Scientist: How does an antibody grip a surface where exposed hydrophobic side chains lie among acidic and basic ones? That is the problem on this IclR family transcriptional regulator domain-containing protein from Leucobacter aridicollis.

The target sequence is: MVTPIWSTGGGRALLWHRERTEILDLLAASSFIGVGGPNASRSPADVVDRLEQDRGTGYIEAVEEFEYGVVEIAAPVLVEGDAVAAVSAACHSTDTQARARLRTEVPRLAMHLGSIAGRPVVPAD

The starting antibody Fv, numbered sequentially along each chain, is: VH: QVQLQQSGPELVRPGVSVKISCKGSGYRFTFYQIHWVKQSHAESLEWIGVINPYNGKTNYNQKFKDKATMTVDISSSTAYLELARLTSEDSAIYYCARSLVNPPIFEYWGQGTLVTVSS VL: DIVMTQTPKFLLVSAGDKVTITCKASQSIDEELTWYQQKPGQSPKLLIYYAEDRYTGVPDRFTGSGYGTDFTFTISTVQAEDLAVYFCQQYYSDPLTFGGGTKVEIK

Predicted starting complex, target first:
Amino acid sequence: MVTPIWSTGGGRALLWHRERTEILDLLAASSFIGVGGPNASRSPADVVDRLEQDRGTGYIEAVEEFEYGVVEIAAPVLVEGDAVAAVSAACHSTDTQARARLRTEVPRLAMHLGSIAGRPVVPAD
Amino acid sequence: QVQLQQSGPELVRPGVSVKISCKGSGYRFTFYQIHWVKQSHAESLEWIGVINPYNGKTNYNQKFKDKATMTVDISSSTAYLELARLTSEDSAIYYCARSLVNPPIFEYWGQGTLVTVSS
Amino acid sequence: DIVMTQTPKFLLVSAGDKVTITCKASQSIDEELTWYQQKPGQSPKLLIYYAEDRYTGVPDRFTGSGYGTDFTFTISTVQAEDLAVYFCQQYYSDPLTFGGGTKVEIK
Repeated sequence: MVTPIWSTGGGRALLWHRERTEILDLLAASSFIGVGGPNASRSPADVVDRLEQDRGTGYIEAVEEFEYGVVEIAAPVLVEGDAVAAVSAACHSTDTQARARLRTEVPRLAMHLGSIAGRPVVPAD
Repeated sequence: QVQLQQSGPELVRPGVSVKISCKGSGYRFTFYQIHWVKQSHAESLEWIGVINPYNGKTNYNQKFKDKATMTVDISSSTAYLELARLTSEDSAIYYCARSLVNPPIFEYWGQGTLVTVSS
Repeated sequence: DIVMTQTPKFLLVSAGDKVTITCKASQSIDEELTWYQQKPGQSPKLLIYYAEDRYTGVPDRFTGSGYGTDFTFTISTVQAEDLAVYFCQQYYSDPLTFGGGTKVEIK
């Protein structure tokens, strides 16, 4: 089964660099009926509105958007402002220590990967 | 190529205000925060605050809350630092620096703007 | 405010020497600490973040370690181009605060 890009935190992170109208166009033909968990996005505008909030905090915390009882923390791997990949991790929604740890560790790893992916190869040090 | 280009040196009298600029290029300006840092001498760096260009939200070091005002102009990808009621204590090099919102690590720095307040 | 106490203030060393700089936080900052290098006439440059993670392009001779309150920055074999002022900075809580800096000079 293919998971729609909009239904996961990692998928939403891959849209990080895209304009509102681009995202609305990408999702225009998508069906939101019967997909995801109890807090799943229900329209293209809903996805974009959430992503715009995520940009303000610097990471995605998707609470039960894909599956009941699951929280996903995600962050984009940015190279020159473009999201080329995503880092995500999930934990149980009631595990407050894991959620707090992931809010730190996921953006940390995303920054590290973006730094590596964006560096040109330097022949000799 | 990510670049933070700051405005040139300022020589001013006590009591006036100065506004310095930091133009970001080579990246999406609203996806990163801009921090301001004061360097009074070679071994003195002080964080003034941070502004998020996406929503204009600021967080100031309390020490600078009555001295500094941070703003942005998204259309020109430029952040501004205004310093009010200048005294000789405000003479310093002022840097802008870019970070992610999380983590707030200063990956890129402007070249610095020298502000000299002379009596 | 979290006070970052950086020692020593000054080092005069020979090329090839090991340089050790310490930074002590007035309260736990976990691993949320950066090290910057500022060469004469230049802006600060990021070397280490999360106390131990080397930024891309930073030579292996630069290392960091620590957790909680006590942090160490090391240059294993100092080179002439390492002449600079080095700063630690915590980003655990606002306001962000810097250590007082360590000036490293080469004989």

Colleague: It has to cover the greasy parts while accommodating the charges around them. The structures here are computed, so every effect on binding is a prediction too.

Scientist: What does heavy-chain p.Pro103Trp/light-chain p.Tyr50Glu do?

Colleague: It brings a large predicted loss. Heavy-chain Pro103 originally rests against target Pro107 and Met111, and light-chain Tyr50 against target Arg108. The mutant has no reliable bound structure, so neither substitution can be singled out.

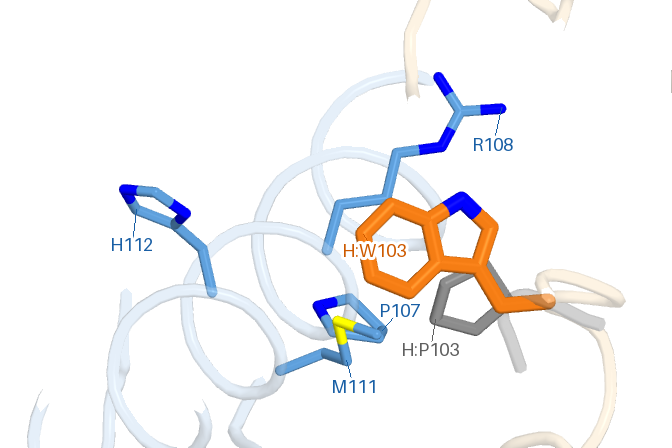
Heavy-chain p.Pro103Trp is shown near target Pro107 and Met111, with the old side chain gray, the new one orange and target residues blue. Only one of the repeated predictions is pictured each time, with dashes for its possible hydrogen bonds; the description keeps to bonds found in a majority of the models.

Scientist: And heavy-chain p.Arg28Trp/p.Pro103Val?

Colleague: Predicted binding is greatly reduced, and the placement is again uncertain. Heavy-chain Arg28, in CDR-H1, has a salt bridge to target Glu19 and a hydrogen bond to the target's His17 backbone. Tryptophan cannot supply that charge, though losing the proline's rigidity in CDR-H3 could also matter.

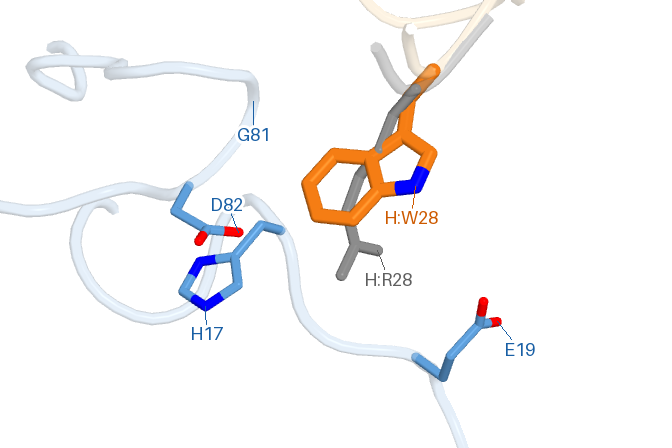
Heavy-chain p.Arg28Trp is shown with target His17 and Glu19.

Scientist: What about heavy-chain p.Tyr54Arg?

Colleague: That mutant is predicted to bind far more tightly and becomes the best design so far. The CDR-H2 tyrosine simply lies against target Glu52, whereas arginine forms salt bridges with target Glu19 and Glu52. These apparently outweigh any repulsion from target Arg55, which it also touches. Heavy-chain Tyr27 and Arg28 pick up contacts on the target's Glu80–Gly81 loop, while hydrogen bonds to the target's His17 and Ser115 backbones disappear.

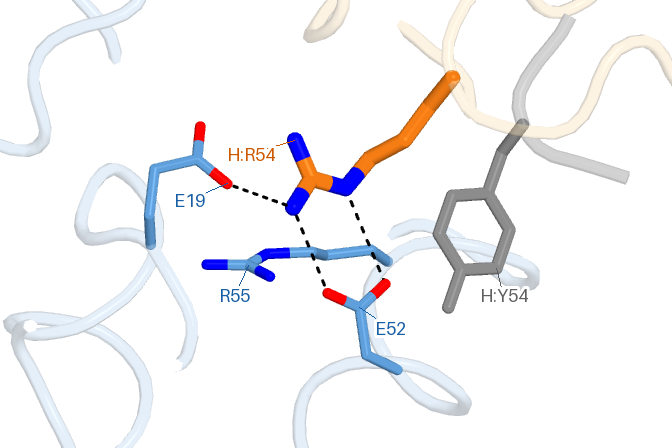
Heavy-chain p.Tyr54Arg is shown with target Glu19, Glu52 and Arg55.

Scientist: How does heavy-chain p.Ile105Val compare with that design?

Colleague: Predicted binding is essentially unchanged, so isoleucine stays. Both CDR-H3 side chains touch target Met111, which suggests the extra carbon contributes little.

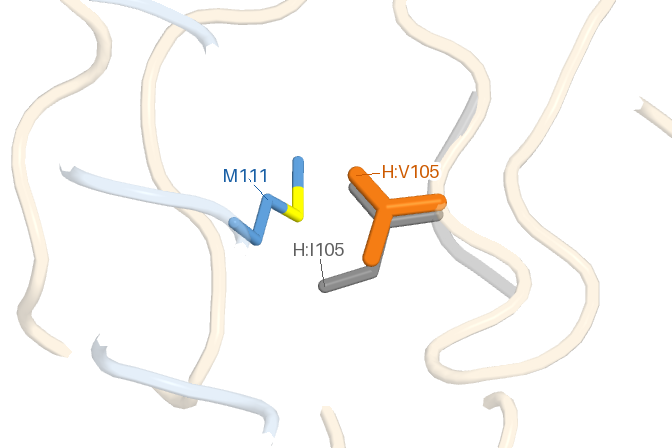
Heavy-chain p.Ile105Val is shown beside target Met111.

Scientist: What happens with heavy-chain p.Tyr32Lys/p.Leu100Met?

Colleague: It is much less likely to bind, by the model. Heavy-chain Tyr32 lies against target Glu80 and Gly81 and hydrogen-bonds to their backbone, while heavy-chain Leu100 covers target Met111. Two flexible side chains may hold those patches poorly, but no dependable arrangement emerges to test that idea.

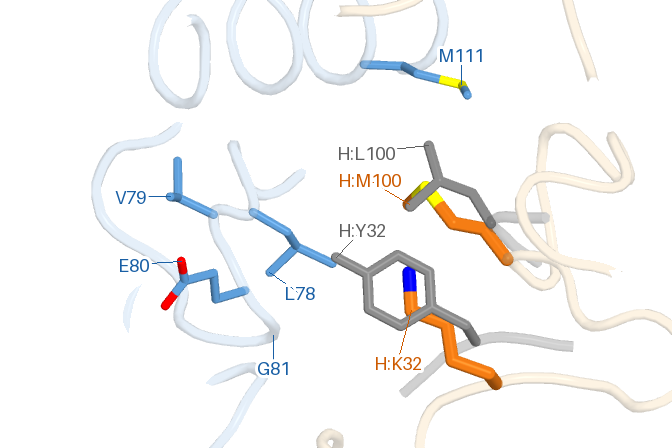
Heavy-chain p.Tyr32Lys/p.Leu100Met is shown with target Glu80, Gly81 and Met111.

Scientist: And heavy-chain p.Glu107Gln/light-chain p.Tyr49His?

Colleague: Predicted binding is reduced. Both positions keep touching target Met111, but the shorter histidine lacks the hydrogen bond from light-chain Tyr49, a framework residue, to target His112. That may contribute, as may removing the heavy-chain charge.

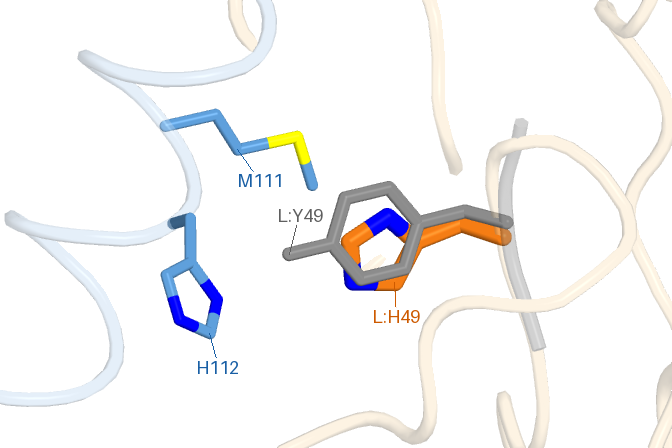
Light-chain p.Tyr49His is shown with target Met111 and His112.

Scientist: What does heavy-chain p.Tyr27Lys give?

Colleague: A large predicted loss. The tyrosine leans on target Glu80, whereas lysine only grazes target Glu19. Heavy-chain Arg28 and Tyr32 lose their hydrogen bonds to the target's Glu80 backbone, and heavy-chain Phe31 leaves target Trp16. The ring probably helps position the whole of CDR-H1.

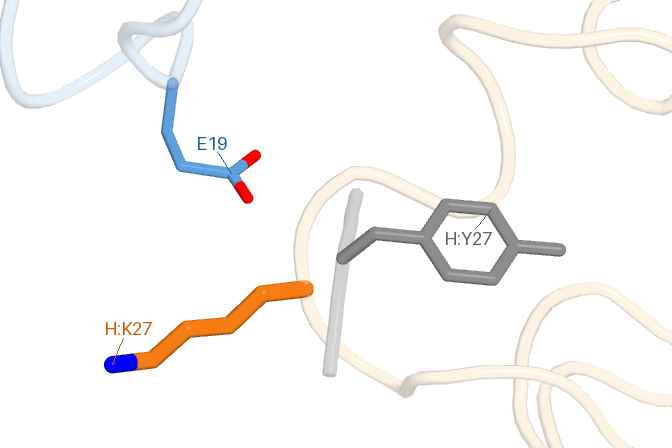
Heavy-chain p.Tyr27Lys is shown near target Glu19, with the old binder laid onto the new pose.

Scientist: How about heavy-chain p.Tyr32Trp?

Colleague: The mutant is predicted to bind much more weakly. Tryptophan still covers target Glu80 and Gly81 and also reaches target Leu78, but it makes neither of tyrosine's hydrogen bonds to the loop backbone. Heavy-chain Arg28 regains its bond to the target's His17 backbone. Evidently the added contacts cannot replace a well-placed hydroxyl.

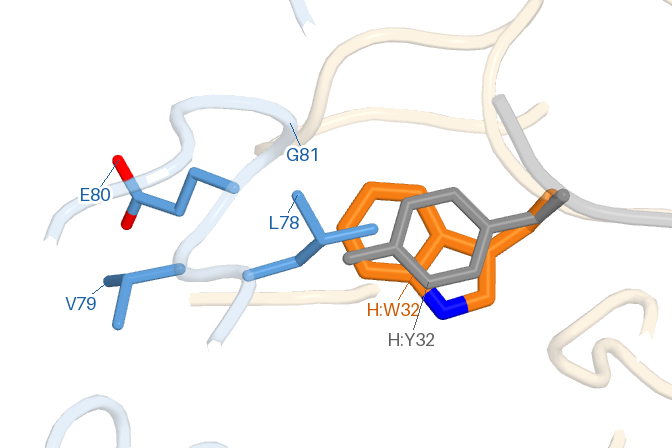
Heavy-chain p.Tyr32Trp is shown with target Leu78, Glu80 and Gly81.

Scientist: And light-chain p.Glu32Arg?

Colleague: Predicted binding is improved, and this becomes the best design so far, with heavy-chain Arg54 retained. The CDR-L1 glutamate hardly reaches target Thr104, while the longer arginine lies against it and forms a hydrogen bond. Light-chain Glu31 also no longer sits near target Glu105, which may relieve repulsion.

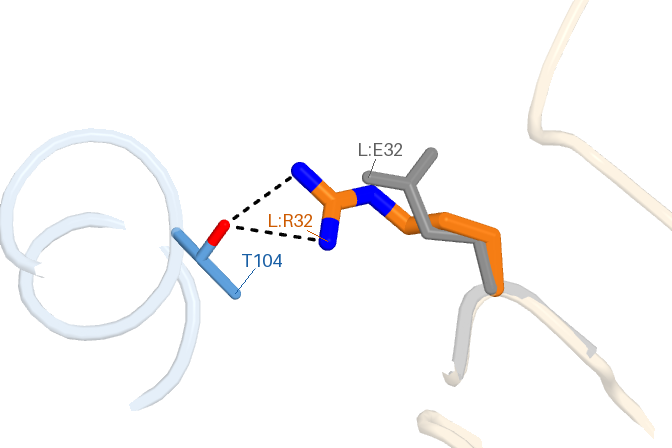
Light-chain p.Glu32Arg is shown beside target Thr104.

Scientist: What comes of heavy-chain p.Gly26Val/p.Leu100Phe?

Colleague: A predicted loss. Heavy-chain position 26 only brushes target Glu80 either way. Phenylalanine keeps target Met111 and adds target Leu78, but heavy-chain Asn102 leaves target Pro107 and light-chain Tyr55 leaves target Ser115. Light-chain Thr56 trades packing on target Arg119 for a hydrogen bond. The ring may displace its neighbors, or valine may strain a backbone suited to glycine.

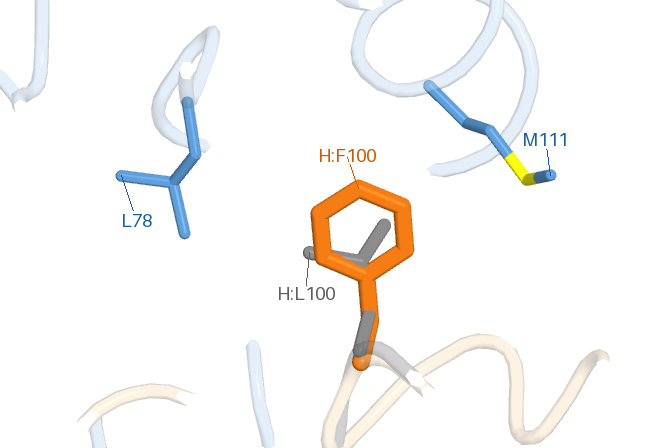
Heavy-chain p.Leu100Phe is shown with target Leu78 and Met111.

Scientist: And heavy-chain p.Leu100Tyr/light-chain p.Asp53Tyr?

Colleague: Predicted binding is sharply reduced. The heavy-chain ring again reaches target Leu78 and Met111. In CDR-L2, tyrosine merely rests on target Arg108 where aspartate forms a salt bridge, and light-chain Glu52 loses its bridge to that arginine too. Other contacts shift in both directions. Losing the charge pairs plausibly hurts, but their effect is inseparable from the ring's.

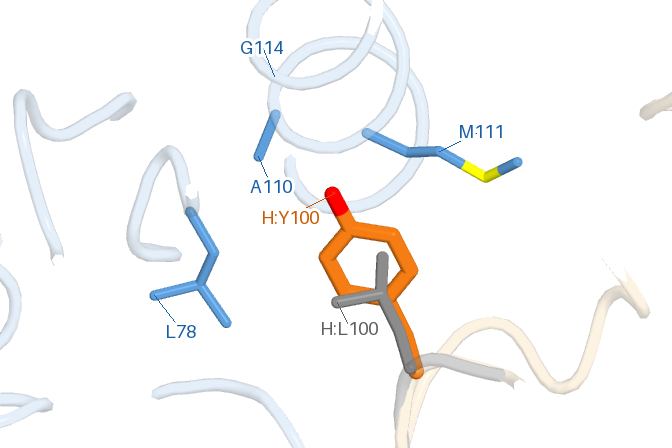
Heavy-chain p.Leu100Tyr is shown with target Leu78 and Met111.

Scientist: What about light-chain p.Glu31Gln/p.Tyr50Phe?

Colleague: By the model, it is far less likely to bind. Both new side chains stay near target Arg108, but light-chain positions 31 and 50 lose touch with target Thr104, and light-chain Arg32 stops packing there. Heavy-chain Tyr32 also slips off target Glu80. Removing a charge and a hydroxyl seems to unsettle the fit well beyond these positions.

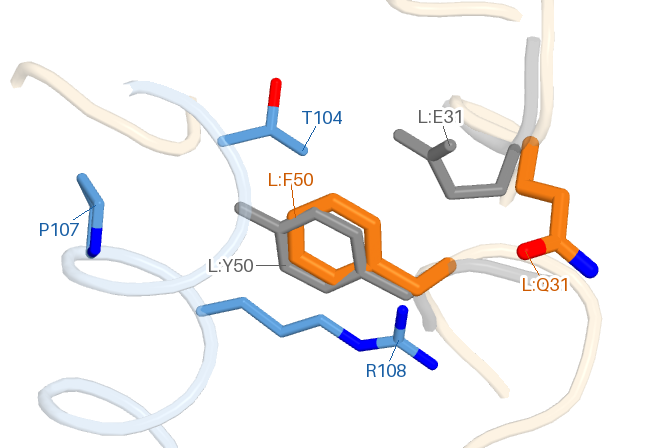
Light-chain p.Glu31Gln/p.Tyr50Phe is shown with target Thr104, Pro107 and Arg108.

Scientist: How does heavy-chain p.Phe31Ile/light-chain p.Ile29Val fare?

Colleague: It gives a predicted gain, and both substitutions join the best design so far. Heavy-chain Ile31 keeps phenylalanine's contacts with target Trp16 and His17, gives up target Arg55, and adds target Leu78 and Gly81. The gain comes despite heavy-chain Tyr32 losing its bond to the target's Glu80 backbone. The branched side chain may nest better, although light-chain position 29, which has no lasting target contact, could act indirectly.

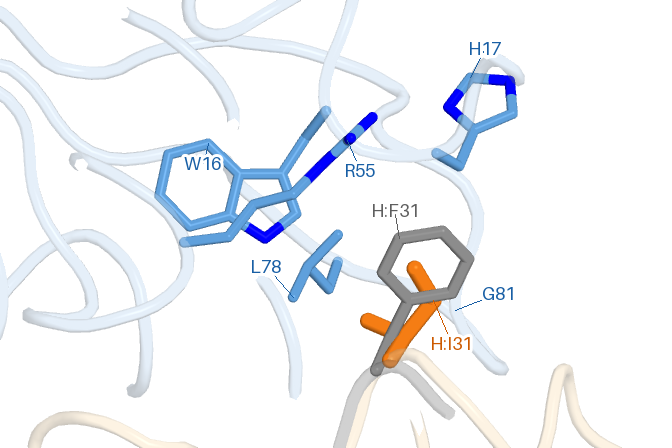
Heavy-chain p.Phe31Ile is shown with target Trp16, His17, Arg55, Leu78 and Gly81.

Scientist: And heavy-chain p.Tyr27Asp/light-chain p.Tyr50Arg?

Colleague: Predicted binding is greatly reduced, with no trustworthy bound structure. Heavy-chain Tyr27 lies against target Glu80, and light-chain Tyr50 against target Thr104 and Arg108. Each ring gives way to a charge matching its neighbor's. Repulsion is possible, but opposite charges at these positions also appear in losing mutants, so the missing rings may matter more.

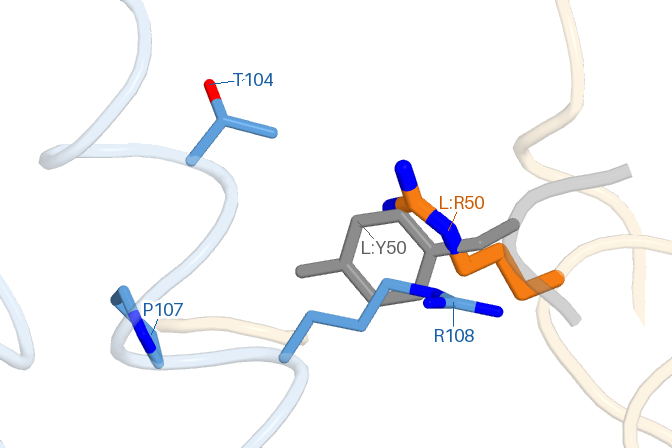
Light-chain p.Tyr50Arg is shown with target Thr104, Pro107 and Arg108.

Scientist: Which design is best overall?

Colleague: The one carrying heavy-chain p.Phe31Ile/p.Tyr54Arg and light-chain p.Ile29Val/p.Glu32Arg. It is predicted to bind far more tightly than the start, with a confidently modeled interface.

Its sequence is: VH: QVQLQQSGPELVRPGVSVKISCKGSGYRFTIYQIHWVKQSHAESLEWIGVINPRNGKTNYNQKFKDKATMTVDISSSTAYLELARLTSEDSAIYYCARSLVNPPIFEYWGQGTLVTVSS VL: DIVMTQTPKFLLVSAGDKVTITCKASQSVDERLTWYQQKPGQSPKLLIYYAEDRYTGVPDRFTGSGYGTDFTFTISTVQAEDLAVYFCQQYYSDPLTFGGGTKVEIK

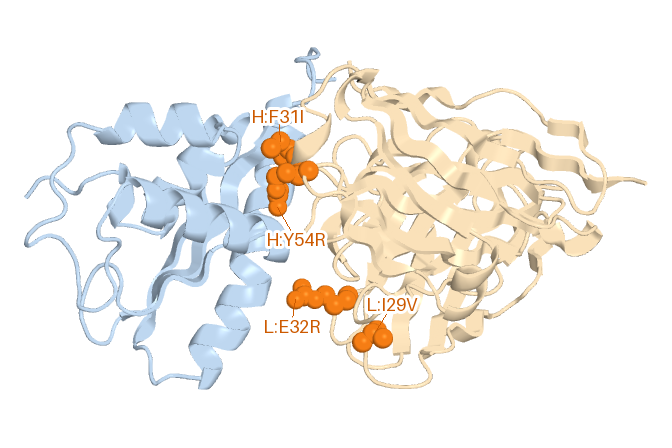
The whole final complex is shown with the target pale blue, the binder pale orange and side chains that differ from the start as orange spheres.

Scientist: So what does this target want from a binder?

Colleague: The predictions favor arginine at heavy-chain 54, pairing with target Glu52, and at light-chain 32, hydrogen-bonding to target Thr104. Along the target's Glu80–Gly81 loop, they favor tyrosines at heavy-chain 27 and 32, with heavy-chain Arg28 bridging to target Asp82. Each of those tyrosines is supported by a single substitution.

Evidence from paired substitutions is less certain. It favors a branched hydrophobic residue at heavy-chain 31, near target Trp16 and Leu78, and keeping heavy-chain Leu100, heavy-chain Pro103 and light-chain Tyr49 around target Met111. Heavy-chain 105 accepts either isoleucine or valine there. Target Arg108 appears best served by light-chain Tyr50 alongside the acidic light-chain Glu52 and Asp53.

The predictions argue against replacing the favored tyrosines with charged residues, removing the acids beside target Arg108, or adding bulkier rings just to reach target Leu78.